The target was the MIR domain-containing protein from Petrolisthes.

Target sequence: MSDNESSTPSQVQWLGRTEEKFRKQGAEPHYLLASPTASQLTLGHYTGTNTDACFRVHYFSELSVNPDNFRLVALETMVGGRHLYGSSTGNNIYIRPESVNLSTITESDDRFFRLFRQPGDRYHYLRHHHSGKIVAASGSEVTLVEHTGTPQNHMLFEKFTCTSS

Starting minibinder: MSRLRRRRRDIRLLRKMRRLVEEYERNPNDEKAVKKIFERFDKVGKKVKSRLVRNAFRLVRFAMEAGLDPRIVIRQLDKLL

Here is the predicted structure of the unmutated complex.
Amino acid sequence: MSDNESSTPSQVQWLGRTEEKFRKQGAEPHYLLASPTASQLTLGHYTGTNTDACFRVHYFSELSVNPDNFRLVALETMVGGRHLYGSSTGNNIYIRPESVNLSTITESDDRFFRLFRQPGDRYHYLRHHHSGKIVAASGSEVTLVEHTGTPQNHMLFEKFTCTSS
Amino acid sequence: MSRLRRRRRDIRLLRKMRRLVEEYERNPNDEKAVKKIFERFDKVGKKVKSRLVRNAFRLVRFAMEAGLDPRIVIRQLDKLL
Repeated sequence: MSDNESSTPSQVQWLGRTEEKFRKQGAEPHYLLASPTASQLTLGHYTGTNTDACFRVHYFSELSVNPDNFRLVALETMVGGRHLYGSSTGNNIYIRPESVNLSTITESDDRFFRLFRQPGDRYHYLRHHHSGKIVAASGSEVTLVEHTGTPQNHMLFEKFTCTSS
Repeated sequence: MSRLRRRRRDIRLLRKMRRLVEEYERNPNDEKAVKKIFERFDKVGKKVKSRLVRNAFRLVRFAMEAGLDPRIVIRQLDKLL
């Protein structure tokens, strides 16, 4: 099956998970946040525990279609086990409770993002797997936007392992 | 014949990948040994002609670095070859 013309459901295999936080590029220490009651992803100053800024990042293998320069991921909140979803037809990145175990998923869906590392530096960007839109911050809002070419500063994040303590 | 040569080459690469993972798993905290294994993964993977096999090398390399299960990728490749 040709990779460039066919829209087929991609087969995925769970590889494991890490716990990571994402700091937006810039002078201010603003992070992707998911408070315990939030229904949407936000950006803000991190002043509390690691749980709001810390995500379980689940990695998947999509060997036959996975390009060299990204990793396929799904993000889960630390509190409540909620999953991040991207809207395929809109701009929203929403968070909702989920009962399915990510380790059992074999087909990609709207939970999946492509995690890219920008060559030559320490920044990453995320594209929604099904829509191709890029994750971007505007003030405290984090949404999906159409963007081609080199990611802009408000689309770039440093990725850190969450510290246990 | 060309197809058979490519398949045999890819199977040899899978076996090399498996051996390097085993070597890593024996001493994952030996920084010098791990650095050599990763350098070898990078060198071999860059030369691989098959995109499928090259992607597998990179994902195995990533899985080892990230503390994930590299053998899942090896099993996927084995099924596709």

All structures and effects on binding described here were computed, and none has been tested by experiment.

The first mutant, L52M/L59N, changed two leucines on binder helix 3: L52 had rested on target L63, and L59 on target R71. The double substitution enhanced predicted affinity and became the running best. M52 stayed on L63, while N59 hydrogen-bonded to target S61. Binder N55 shifted its hydrogen bonding from the target backbone at N66 to L63 and V65. These gains may have outweighed the loss of binder R54's salt bridge to target D68 and binder D69's backbone bond to target L15, though neither mutation was tested alone.

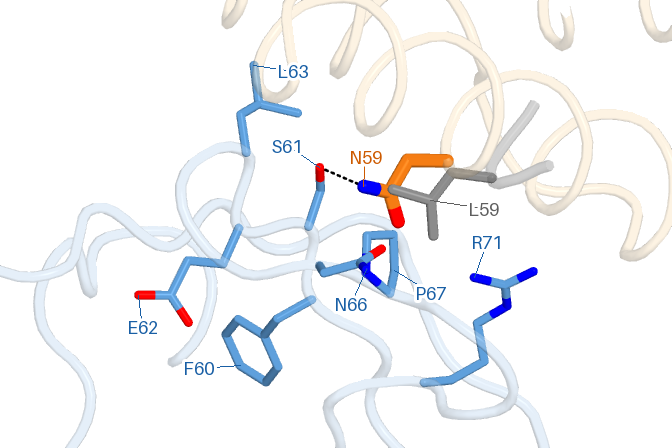
L59N near target S61 and R71, with the old side chain gray, the new one orange and target residues blue. Throughout, dashed lines are the polar contacts of just the one model drawn; the description keeps to bonds found in a majority of the models.

D69N removed the charge from a binder loop residue that now only grazed target L15. Predicted recognition of the target was better, and the mutation was kept. The backbone hydrogen bond to L15 returned. Since that bond involves no side chain, asparagine probably helped indirectly, perhaps by settling the loop.

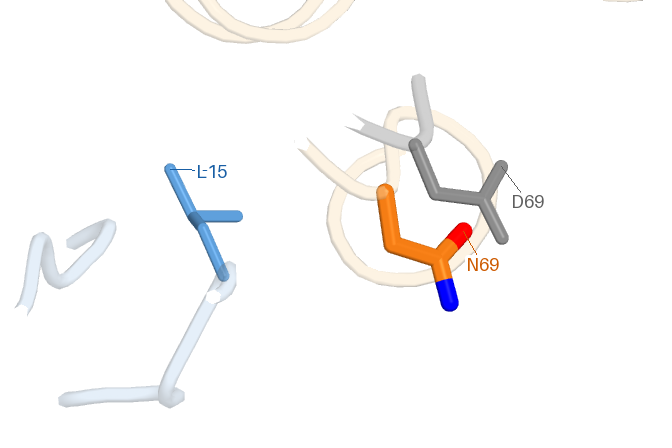
D69N beside target L15.

Next came R58L/F62Y/V73L. Binder R58 had a hydrogen bond to target N66 and a salt bridge to D68, F62 lay against target Y59 and R71, and V73 hardly reached the target. The computed verdict was a severely impaired binder. No reliable binding arrangement emerged, so there were no new contacts to read. Losing the arginine's polar interactions was one plausible cause.

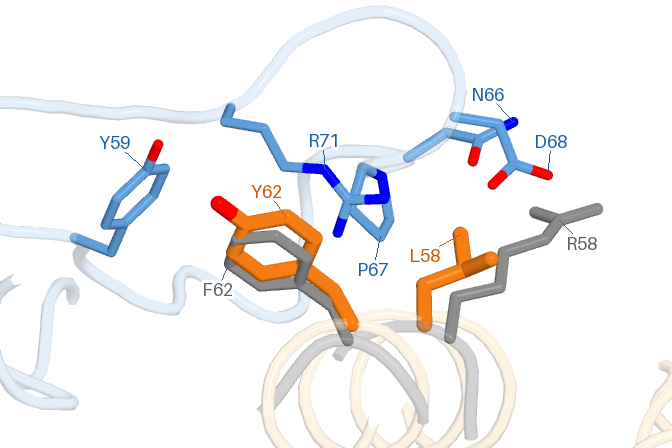
F62Y and R58L overlaid on the earlier pose, near target Y59, N66, D68 and R71.

A66M/I74V/K79R altered the binder's periphery: A66 had brushed target T18, while I74 and K79 had no lasting contacts. Set against the running best, its predicted affinity came out ahead, and all three mutations were carried forward. M66 packed against target Y59, R79 just reached target Q13, and V74 stayed clear. Methionine against an aromatic ring was a likely contributor, although its effect was not isolated.

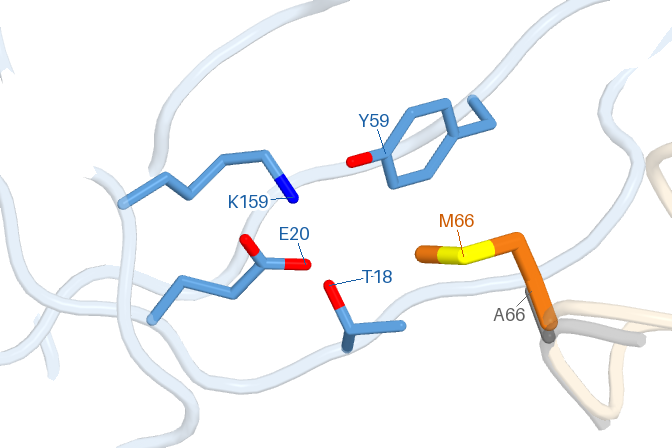
A66M near target T18, E20 and Y59.

L68K replaced a binder loop leucine nestled among target L15, G16, R17 and Y59. The substitution reduced modeled affinity and was dropped. K68 lay against target W14 and L15 but lost the leucine's other partners, suggesting that this patch suited a branched hydrophobic group better than a flexible, charged one.

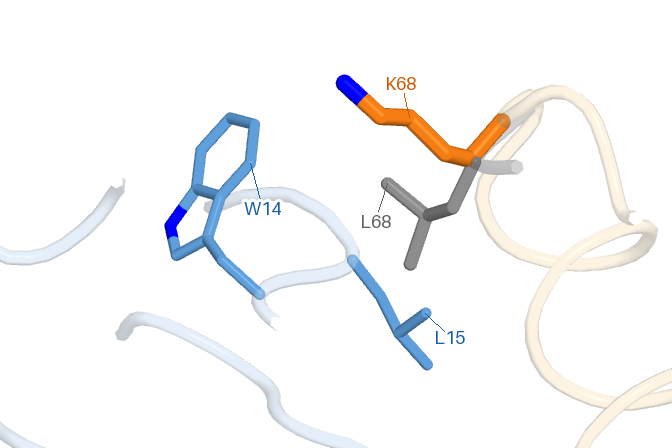
L68K near target W14 and L15, with the old binder overlaid on the new pose.

F62L/I72A/Q76E spanned binder helices 3 and 4. F62 had touched target Y59 and R71, and I72 target Q13 and L15. Q76 had lain against target Q13 and L63 while hydrogen-bonding to the backbone and side chain of S61. Predicted recognition was far poorer. L62 kept only R71, A72 met target W14, and E76 kept only Q13. Charged glutamate cannot donate hydrogen bonds as glutamine does, which may explain the break with S61 and part of the decline.

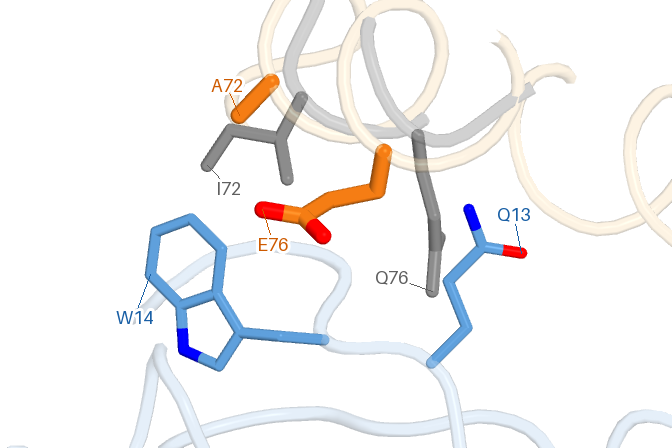
Q76E and I72A near target Q13 and W14, with the old binder overlaid on the new pose.

L68Q/N69L/Q76R changed the binder leucine covering target L15 to R17 and Y59, the asparagine backbone-bonded to target L15, and the glutamine bonded to target S61. The prediction classed this binder as greatly impaired, and it could not be placed on the target with confidence. A polar residue at 68 or a long, charged one at 76 could have been responsible, but the effects could not be separated.

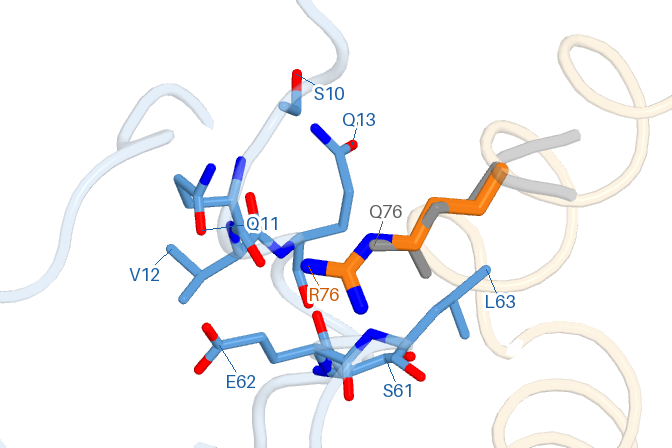
Q76R overlaid on the earlier pose, near target Q13, S61 and L63.

A56V enlarged a helix 3 alanine that sat against target L63. Its computed affinity fell far behind the running best. Although larger, V56 scarcely touched L63, and the hydrogen bonds from binder R58 to target N66 and binder N59 to target S61 disappeared. The branched side chain probably did not fit and disturbed its neighbors.

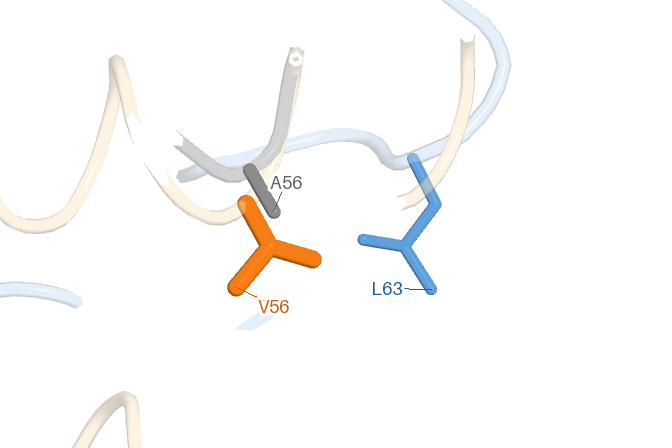
A56V beside target L63.

I72A, now on its own, shortened the helix 4 residue lying on target Q13 and L15. The substitution raised predicted affinity and joined the running best. A72 retained only Q13, so the contacts did not explain the gain; relief of crowding or alanine's preference for helices might. The result also suggested that the earlier triple mutant had suffered from its other mutations, showing how a combination can hide a useful change.

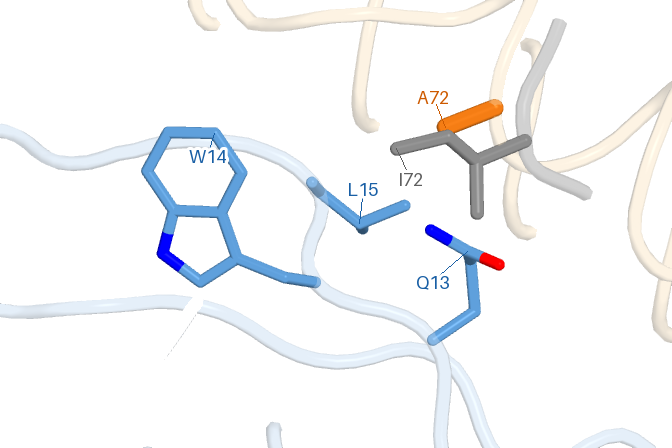
I72A near target Q13, W14 and L15.

M52Q/Q76S replaced the binder methionine on target L63 and the glutamine spanning target Q13, S61 and L63. Modeled recognition was much weaker. Q52 still met L63, but S76 reached only Q13, and binder N59 and R79 lost their hydrogen bonds to the target. Serine was probably too short to reach S61, though M52Q may have shared the blame.

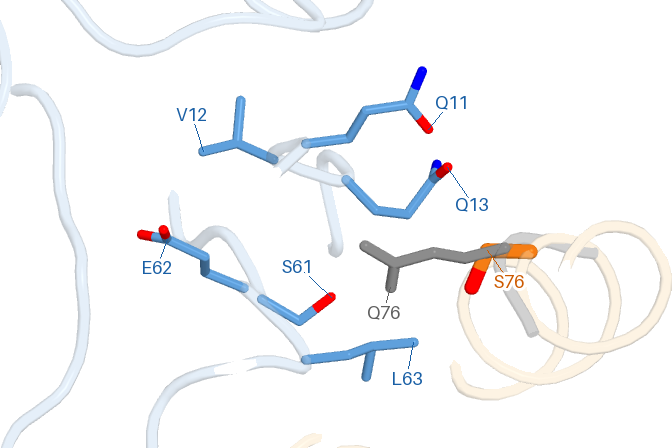
Q76S near target Q13, S61 and L63.

A72E/L77M/R79N lay wholly on helix 4, where A72 had touched target Q13, L77 had touched target L63, and R79 by now hydrogen-bonded to Q13. The predicted verdict was a much weaker binder. E72 gained a hydrogen bond to Q13 and M77 stayed on L63, but N79 lost contact and binder A56 came off L63. The new bond apparently could not offset these losses or the added bulk and charge at 72.

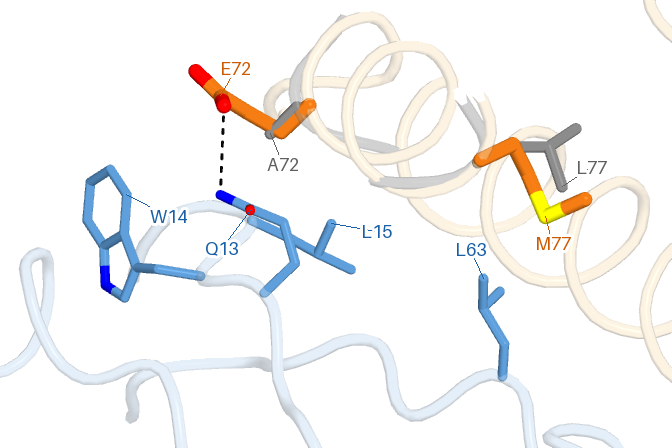
A72E and L77M near target Q13, L15 and L63.

M52Y put an aromatic ring in place of the methionine on target L63. Its expected affinity came out about even with the running best, so M52 stayed. Y52 kept L63 and also reached target E5 and S64. The position seemed to have spare room, but filling it brought no clear benefit.

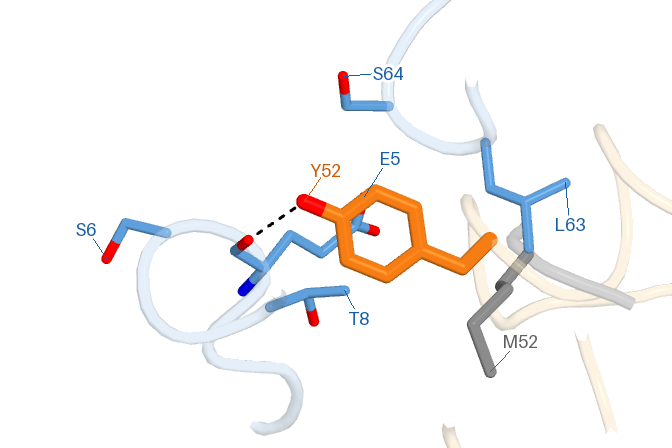
M52Y near target E5, L63 and S64.

R79H exchanged the binder arginine that hydrogen-bonded to target Q13. The substitution lowered predicted affinity. H79 made no stable contact, and binder A56 again left target L63. Like asparagine and the original lysine, histidine did not engage Q13, suggesting that both arginine's reach and its broad hydrogen-bonding tip mattered.

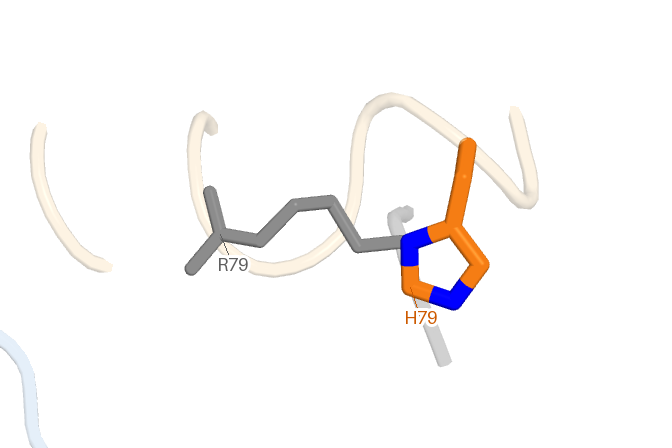
R79H with the old binder overlaid on the new pose and no target residue near enough to draw.

N59F replaced the helix 3 asparagine that bonded to target S61 and touched P67. Predicted recognition was essentially intact, and N59 was retained. F59 spread over target S61, E62, L63, V65 and P67. This broader packing, at a site where the original leucine had leaned toward target R71, may have compensated for the lost hydrogen bonding.

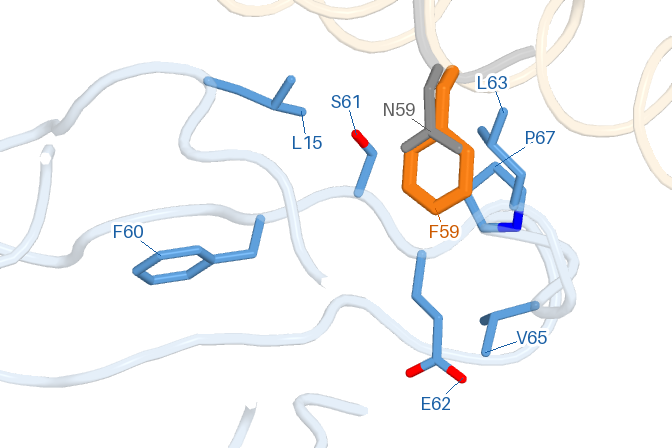
N59F near target S61, E62, L63, V65 and P67.

F62V removed the binder ring lying against target Y59 and R71. The model's verdict was a roughly equivalent binder, leaving the running best unchanged. V62 kept R71 and traded Y59 for target P67, so an aromatic ring appeared dispensable here.

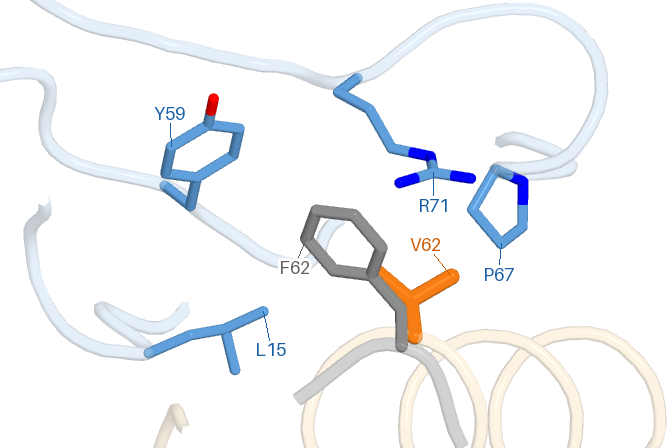
F62V near target Y59, P67 and R71.

Q76H changed the binder glutamine that touched target Q13 and L63 and bonded to S61. Against the running best, its predicted affinity came out about level, and Q76 stayed. H76 kept those neighbors, added target V12 and preserved the bond to the S61 side chain, although the backbone bond was lost, as was binder N59's bond to S61. Holding on to S61 may be what set histidine apart from glutamate and serine.

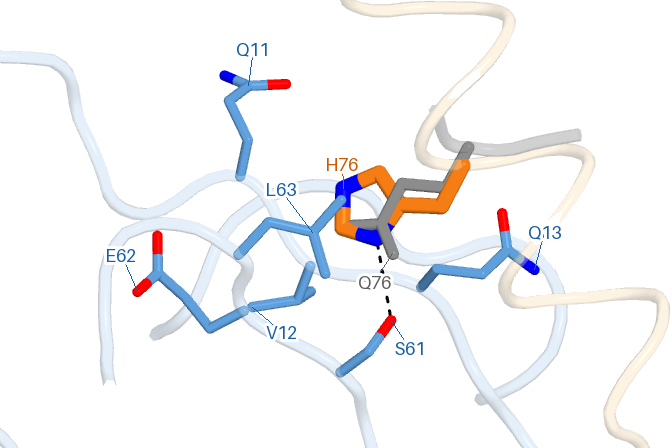
Q76H near target V12, Q13, S61 and L63.

The best design overall carried L52M/L59N/A66M/D69N/I72A/I74V/K79R. It had a confidently modeled interface and was predicted to bind far better than the starting minibinder.

Final sequence: MSRLRRRRRDIRLLRKMRRLVEEYERNPNDEKAVKKIFERFDKVGKKVKSRMVRNAFRNVRFAMEMGLNPRAVVRQLDRLL

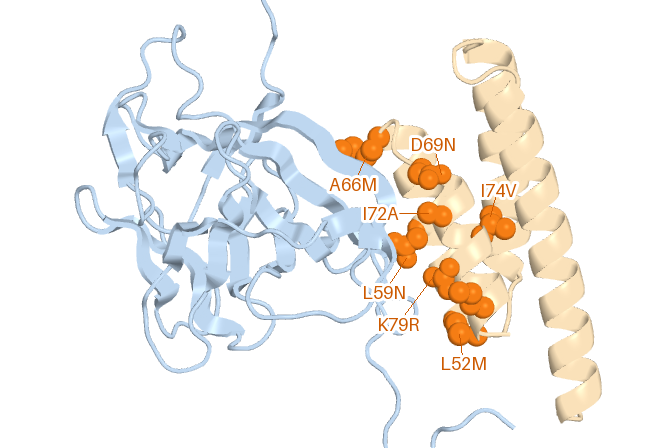
The final complex, with the target pale blue, the binder pale orange and side chains that differ from the start as orange spheres.

For this target, the predictions favored a nonpolar surround for target L63, supplied by binder M52, A56, L77 and L80, with 56 kept small. Beside it they favored hydrogen-bonding side chains: binder Q76 and N59 for target S61, binder N55 for the target loop backbone, binder R58 for target N66 and D68, and binder R79 for target Q13. Along the target's strands, they favored hydrophobic binder residues at 62, 66 and 68, a neutral asparagine at 69 and a small alanine at 72. Binder Y52, F59, V62 and H76 were each tolerated without clear gain. The changes to avoid were valine at 56, lysine at 68 and histidine at 79 and, on evidence from combined mutations only, removing R58, placing glutamate at 72 or cutting position 76 off from target S61.